# Replacements in a minibinder against thioredoxin

Target, a thioredoxin from the Terrabacteria group: MIVNIKEIESENIDLAMKKSDKIIIDFFTKWCPSCRMVAMNLEEFEENHPEVLIIQIDAGEYKTLTDLYKVKTAPTLLFFKNGNYLDRHQGFIEAEEIASVFENNE

Starting minibinder, 81 residues: SMSALEYLKSPEFRKKVEELAGKGDEEKYVKLAKKFVNGGLELDEMTVDQLKKYIKEVAELMGMSEENGYRFFAIILEQLQ

Predicted complex (target, then binder):
């Protein structure tokens, strides 16, 4: 399931993350070509991994949250498993490589 | 000043694309354009200068010429209508 943070009750990421064992947080900015391409690749990934919750966050609109997760560039994907931080990726990434992050850390 | 959407509909943009005639895999660009617009694209909020920079960066990321980037965005406009 792919959701924008604005769709989450009270924008409470911590509570939302408890609802799924596998989480990806996508920090993006407006008018960012690589962000748009990564979003397309996340849609492709989600087609084959519907159990993964993907939360999309506009880093320009959510600066405090962006700083909290120490995100410096867009796009940045943060990966969580069982409520624990797993890994991150900065920049362009293909759907197959997104899947390998979970596979390599099982 | 003119928005990116108004520019894409303008005679100036059409002339630019027509001068680039007849290159590339148009079917491939249509498939990419459909995916590109699926998540929304805020062209009416973008300036022409922002659009030109955006086209150049998209072309670079997709491994196409800047000229083919402009052709790609002509196809994107067709998908939005």
């Amino acid at each position: 399931m792919i959701v924008n943070i604005k769709e989450i009750e009270s924008e409470n990421i911590d509570l939302a993350m408890k609802k799924s064992d596998k989480i990806i947080i996508d920090f993006f900015t407006k008018w960012c070509p690589s962000c748009r391409m990564v979003a397309m690749n996340l849609e492709e990934f989600e087609e084959n991994h519907p159990e993964v919750l993907i939360i999309q966050i506009d880093a320009g609109e959510y600066k405090t949250l962006t700083d909290l997760y120490k995100v410096k560039t867009a796009p940045t994907l943060l990966f969580f498993k069982n409520g624990n931080y797993l890994d991150r990726h900065q920049g362009f990434i293909e759907a197959e490589e997104i899947a390998s992050v979970f596979e390599n850390n099982e | 000043s003119m928005s990116a959407l108004e520019y894409l509909k303008s005679p100036e943009f059409r002339k630019k694309v027509e001068e680039l005639a007849g290159k590339g895999d148009e079917e491939k660009y249509v498939k990419l354009a459909k995916k590109f617009v699926n998540g929304g694209l805020e062209l009416d909020e973008m300036t022409v200068d922002q659009l030109k920079k955006y086209i150049k960066e998209v072309a670079e990321l997709m491994g196409m010429s800047e000229e083919n980037g402009y052709r790609f965005f002509a196809i994107i406009l067709e998908q939005l209508q």

The site on the target includes the loop residues Lys30, Trp31 and Cys32, a helical stretch (Pro33, Ser34, Arg36, Met37, Met40, Glu43, Glu44 and Glu47) and Phe92 from another loop. All structures and binding changes here come from computation, and none is measured in the lab.

Each mutant carries replacements in the binder and is built on and compared with the reference, the best design up to that point. The first reference is the starting design, which cannot be placed on the target with confidence.

## 1. Phe36 to Ile, Met62 to Arg

Within the binder, changing Phe36 to Ile and Met62 to Arg is predicted to decrease affinity for the target. The mutant loses an aromatic ring in helix 3 and gains a positive charge in helix 4. Neither it nor the reference has a reliable pose, so contacts cannot explain the decline.

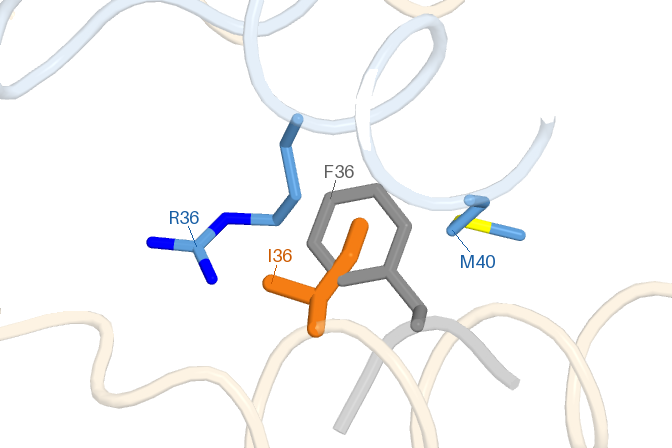
Phe36 to Ile near target Arg36 and Met40, with the old side chain gray, the new one orange and the target's residues blue. Dashes in these pictures mark polar contacts in a single prediction; the text goes by what most predictions agree on, which may be fewer bonds.

## 2. Tyr54 to Trp, Val58 to Ser

The predicted affinity of the mutant with Tyr54 to Trp and Val58 to Ser decreases. These positions lie a turn apart in helix 4, where one side chain grows and the other becomes small and polar. The pose remains uncertain, leaving the cause open.

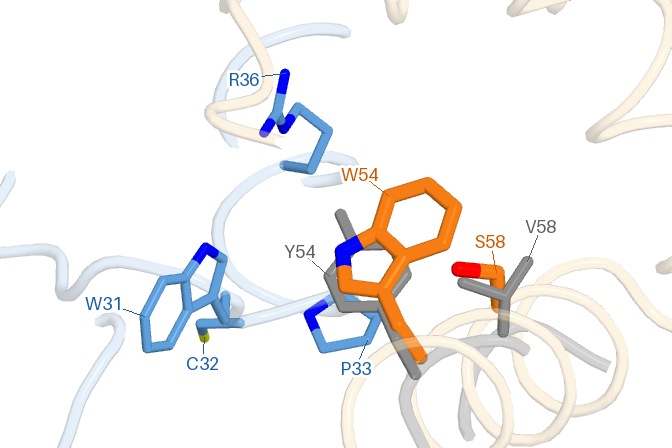
Tyr54 to Trp and Val58 to Ser, with target Trp31, Cys32, Pro33 and Arg36.

## 3. Gly39 to Gln

The computed verdict on Gly39 to Gln is reduced binding. Position 39 lies in the loop between binder helices 3 and 4. Glycine allows backbone angles that other residues resist, so glutamine may strain this loop, though there is no dependable pose to check.

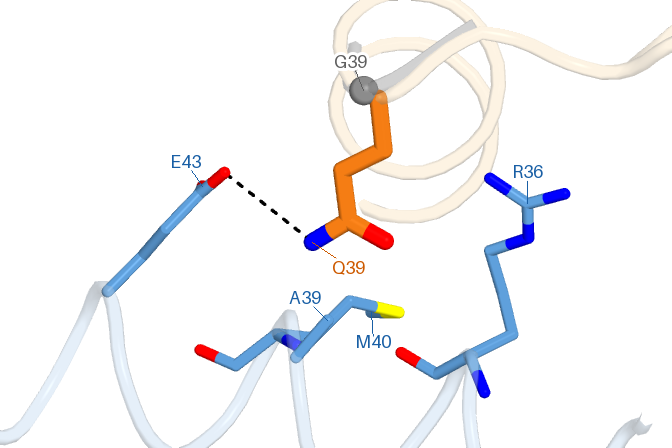
Gly39 to Gln, with target Arg36, Ala39, Met40 and Glu43.

## 4. Lys35 to Arg, Gln50 to Tyr

Lys35 to Arg and Gln50 to Tyr are evaluated together, and the predicted effect on binding is favorable. A confident pose now appears. Binder Arg35, in helix 3, lies against target Met40 and forms salt bridges with Glu43 and Glu47. Binder Tyr50, in helix 4, rests on target Trp31 and hydrogen-bonds to its backbone.

Arginine's broad charged group can span neighboring carboxylates more readily than lysine's, while tyrosine offers both a ring for packing and a hydroxyl for hydrogen bonding. The pair plausibly anchors opposite ends of the site, although their shares cannot be separated. This mutant becomes the reference.

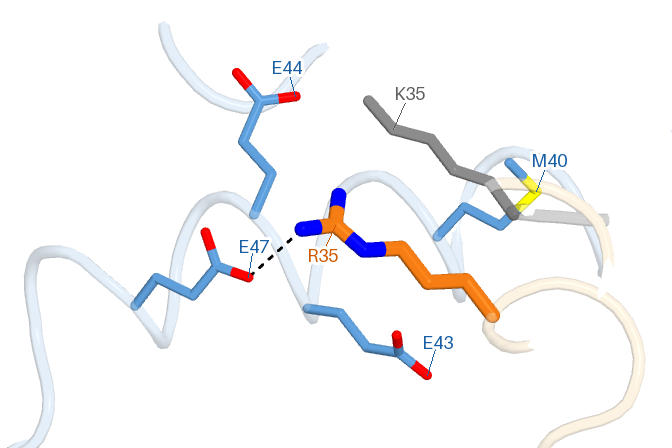
Lys35 to Arg, with target Met40, Glu43, Glu44 and Glu47.

## 5. Val37 to Thr, Glu42 to Lys

Changing Val37 to Thr and Glu42 to Lys is expected to decrease the binder's affinity. In the reference, binder Val37 in helix 3 only grazes target Arg36, whereas the loop residue Glu42 forms a salt bridge with target Lys30 and a backbone hydrogen bond to Trp31. The mutant has no reliable pose. A lysine facing Lys30 would turn attraction into repulsion, a likely cause, but the threonine may also contribute.

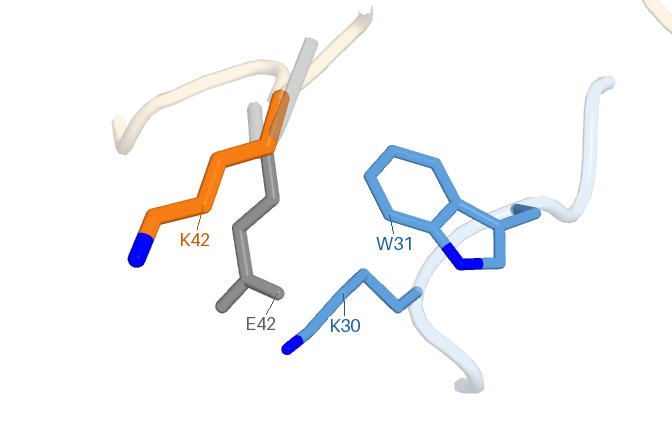
Glu42 to Lys, with target Lys30 and Trp31.

## 6. Glu45 to Asn, Leu61 to Asn

With Glu45 to Asn and Leu61 to Asn, modelled affinity decreases sharply. Binder Glu45, in the loop, pairs with target Lys30 and leans on Trp31 in the reference, while Leu61 in helix 4 covers target Pro33, Ser34 and Met37. The asparagines remove a charge from one spot and a nonpolar surface from the other, and either loss could explain why the pose becomes uncertain.

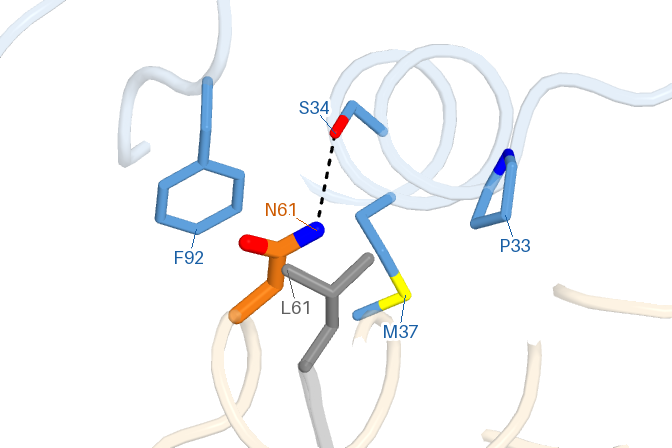
Leu61 to Asn, with target Pro33, Ser34, Met37 and Phe92.

## 7. Arg35 to Leu, Glu42 to Asn

The predicted verdict on Arg35 to Leu with Glu42 to Asn is greatly reduced binding. Leucine might still reach target Met40, but it cannot replace the arginine's salt bridges to Glu43 and Glu47. Asparagine likewise has no charge to offer target Lys30. Losing charge pairs at both ends of the site probably explains why the binder no longer docks convincingly.

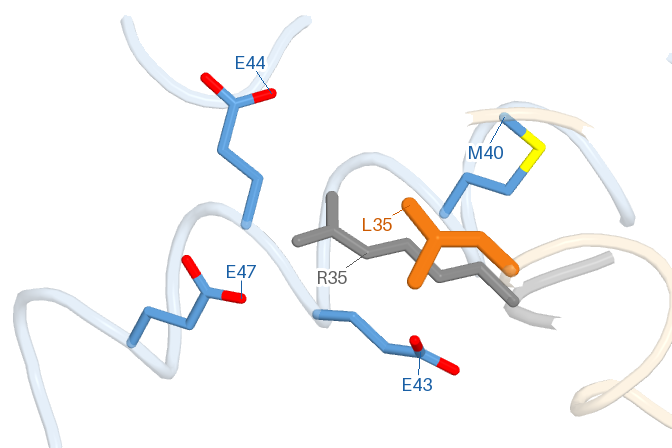
Arg35 to Leu, with target Met40, Glu43, Glu44 and Glu47.

## 8. Gly39 to Val

For Gly39 to Val, the computed call on binding is strongly unfavorable. The binder's glycine makes only a glancing contact with target Arg36, yet the valine mutant has no dependable pose. Since glutamine also fares worse here, the loop may need glycine's flexibility or its lack of bulk.

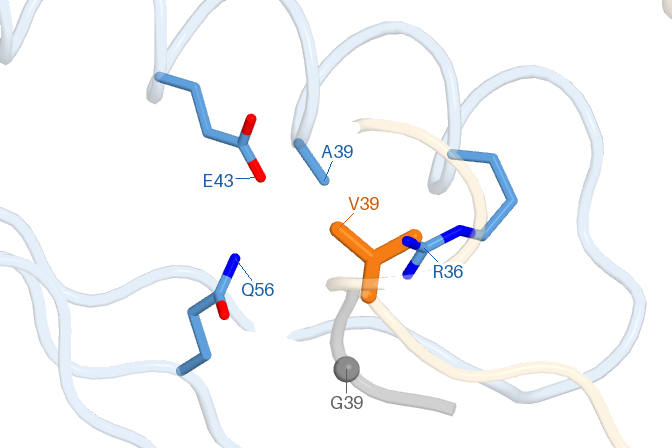
Gly39 to Val, drawn on the reference pose with target Arg36, Ala39, Glu43 and Gln56.

## 9. Glu42 to Ser, Ile55 to Leu

Within the binder, Glu42 to Ser with Ile55 to Leu is predicted to decrease affinity substantially. Serine cannot keep the salt bridge to target Lys30, and the pose becomes unreliable. Binder Ile55, in helix 4, has no consistent target contact, though replacing it could disturb the fold. Lysine, asparagine and serine at position 42 all accompany declines, which suggests the acid matters, but each comes with another replacement.

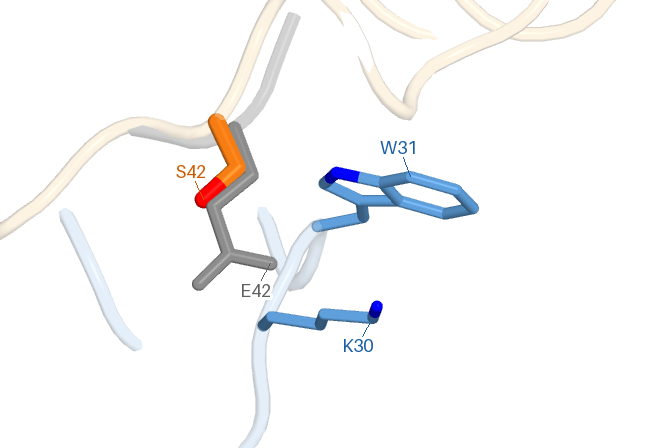
Glu42 to Ser, drawn on the reference pose with target Lys30 and Trp31.

## 10. Leu32 to Gln, Leu41 to Phe

The predicted affinity of the mutant with Leu32 to Gln and Leu41 to Phe increases. In binder helix 3, Gln32 brushes target Met40 just as the leucine does. In the loop, Leu41 has no lasting target contact, but Phe41 lies against target Arg36. Aromatic rings pair well with arginine's flat, charged end, making this a plausible source of the gain, though it is not tested alone.

Elsewhere, binder Arg35 adds packing and a salt bridge with target Glu44. The binder gives up the backbone hydrogen bond from Glu42 to Trp31, the salt bridge from Glu45 to Lys30 and the contact of Leu61 with Pro33. Both replacements carry forward in the new reference.

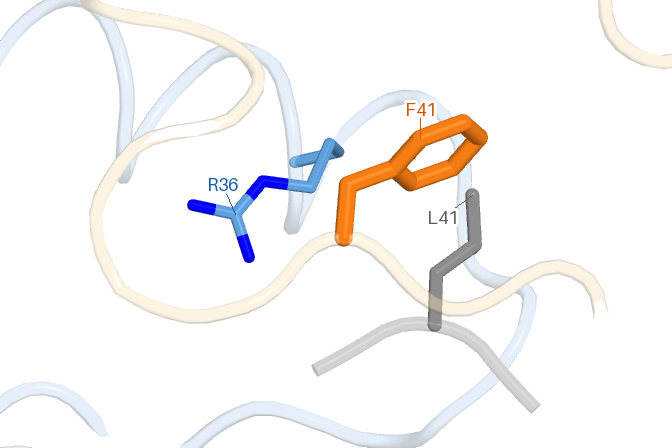
Leu41 to Phe, with target Arg36.

## 11. Glu45 to Ile, Glu57 to Asp

The modelled verdict on Glu45 to Ile with Glu57 to Asp is much weaker binding. In the reference, binder Glu45 rests on target Trp31, and Glu57 in helix 4 rests on Pro33. Aspartate keeps the charge but has less reach and suits helices less well, while branched isoleucine may fit the loop poorly. Either could underlie the loss of a trustworthy pose.

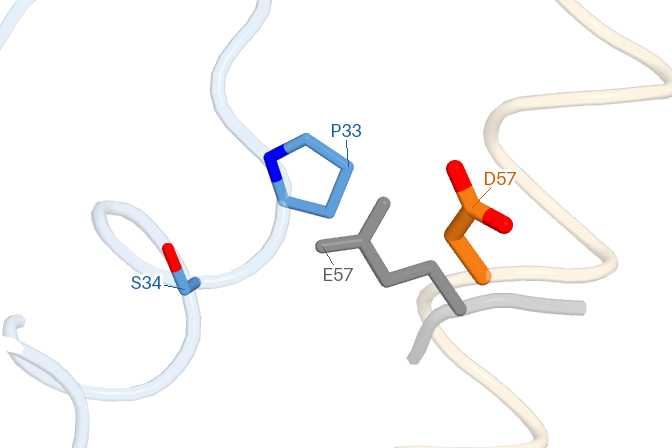
Glu57 to Asp, with target Pro33 and Ser34.

## 12. Glu45 to Leu, Tyr54 to Gln

Glu45 to Leu and Tyr54 to Gln are assessed as a pair, and the predicted effect on binding is strongly unfavorable. Binder Tyr54 spreads across target Trp31, Cys32 and Pro33 in the reference, and glutamine probably cannot cover that surface as a ring does. Leucine also changes the side chain meeting Trp31 from position 45. The mutant cannot be placed reliably, and neither replacement can be singled out.

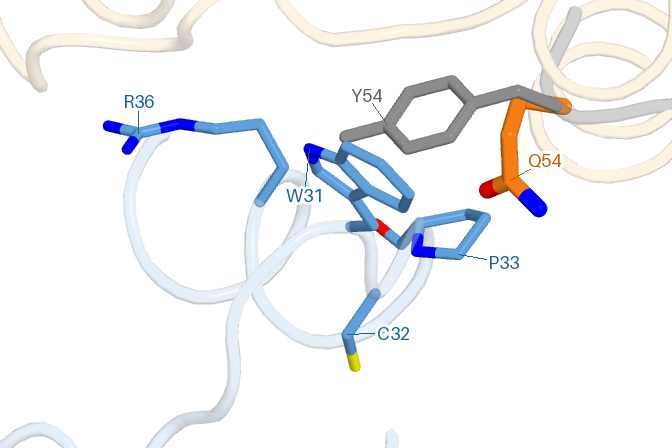
Tyr54 to Gln, drawn on the reference pose with target Trp31, Cys32, Pro33 and Arg36.

## 13. Met62 to Asn

Changing Met62 to Asn is predicted to increase the binder's affinity greatly. Both side chains touch target Met37 from helix 4, so the local contact does not explain the gain. The differences lie elsewhere: binder Gln32 now packs against target Met40, Val58 reaches Met37, and Gly40 makes a backbone hydrogen bond to Arg36. The shorter side chain may let the binder settle closer to the target helix. This mutant becomes the reference.

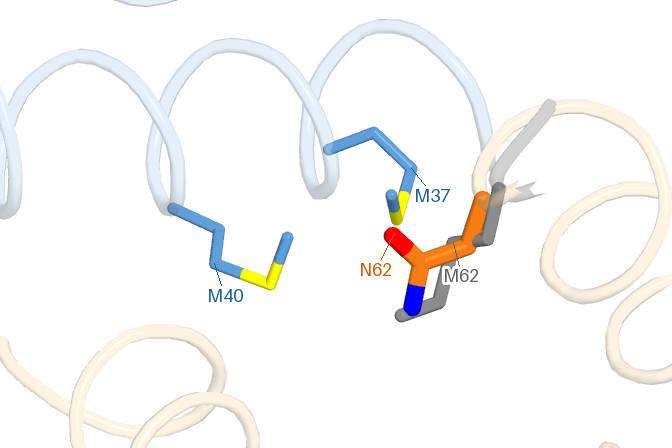
Met62 to Asn, with target Met37 and Met40.

## 14. Phe36 to Leu, Glu45 to Asn

With Phe36 to Leu and Glu45 to Asn, expected affinity falls steeply. In the reference, binder Phe36 sits against target Arg36, Met37 and Met40 and makes a backbone hydrogen bond to Arg36. Leucine may fill this space less well, consistent with the earlier isoleucine mutant. However, the replacement of Glu45, which touches target Trp31, could also account for the uncertain pose.

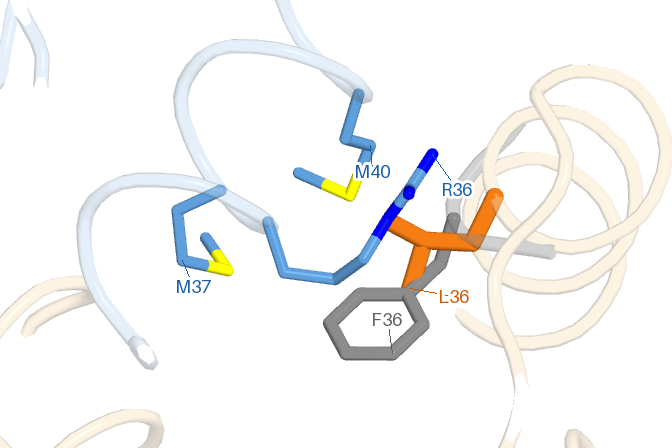
Phe36 to Leu, drawn on the reference pose with target Arg36, Met37 and Met40.

## 15. Met46 to Ile

The computed verdict on Met46 to Ile is greatly reduced binding. This binder loop position touches target Trp31 both before and after, so no missing contact accounts for the drop. Flexible methionine may mold to the tryptophan ring better than isoleucine, which branches close to the backbone.

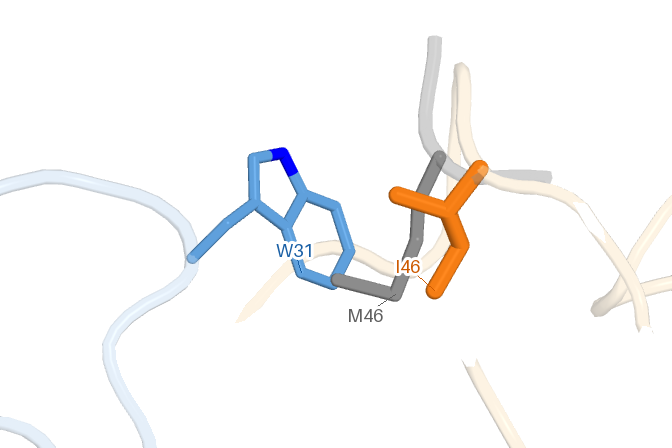
Met46 to Ile, with target Trp31.

## 16. Gln32 to Ala, Arg35 to Ala

For Gln32 to Ala with Arg35 to Ala, the predicted call on binding is strongly unfavorable. In the reference, both binder residues lie against target Met40, and Arg35 also packs against Glu43 and Glu44 and forms salt bridges with Glu44 and Glu47. Alanine offers neither the reach nor the charge, which probably explains why no reliable pose remains.

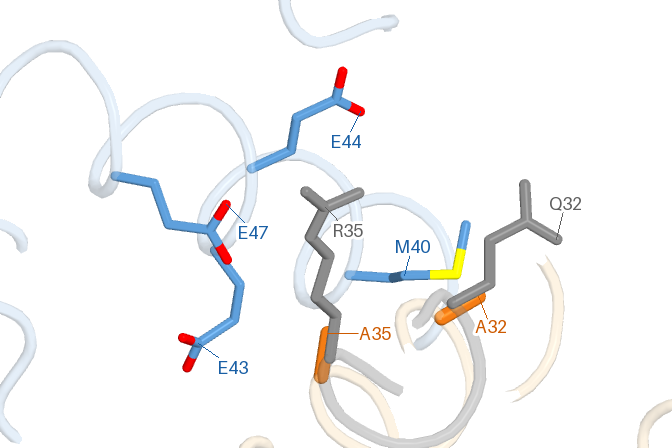
Gln32 to Ala and Arg35 to Ala, drawn on the reference pose with target Met40, Glu43, Glu44 and Glu47.

## The best design and what the target favors

Mutant 13 is the best design overall: SMSALEYLKSPEFRKKVEELAGKGDEEKYVKQAKRFVNGGFELDEMTVDYLKKYIKEVAELNGMSEENGYRFFAIILEQLQ

It carries Leu32 to Gln, Lys35 to Arg, Leu41 to Phe, Gln50 to Tyr and Met62 to Asn. Its modelled interface is confident, and it is predicted to bind far better than the starting design.

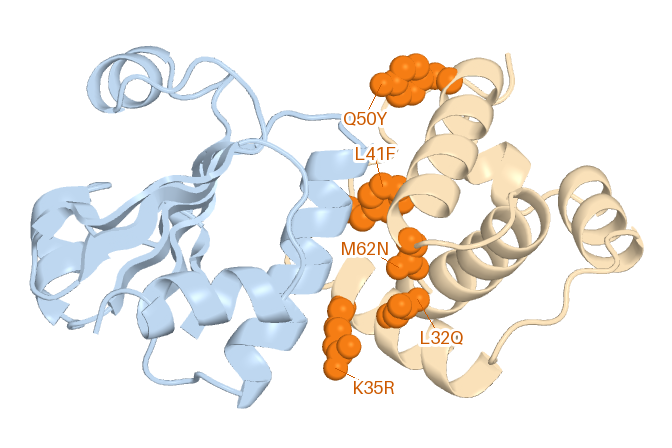
The whole final complex, with the target pale blue, the binder pale orange and side chains that differ from the start as orange spheres.

The predictions favor a largely nonpolar center flanked by complementary charges. At one end, binder Arg35 meets the target's acidic Glu43, Glu44 and Glu47, with Asn38 hydrogen-bonding to Glu43. At the other, an acid at binder position 42 pairs with target Lys30.

Between them, target Trp31 is covered by binder Tyr50, Tyr54, Glu45 and a flexible Met46. Target Arg36 takes aromatic packing from binder Phe36 and Phe41, plus backbone hydrogen bonds from positions 36, 38 and 40. Binder Glu57 and Val58 meet target Pro33, Leu61 reaches Ser34, Met37 and Phe92, and Gln32 lies on Met40. Beside target Met37, the predictions prefer a compact asparagine to methionine at binder position 62.

The clearest things to avoid, from single replacements, are glutamine or valine at binder position 39 and isoleucine at 46. Paired replacements also argue, less directly, against removing the charges at 35 and 42, replacing Glu45, losing the rings at 36 and 54, or making Leu61 polar.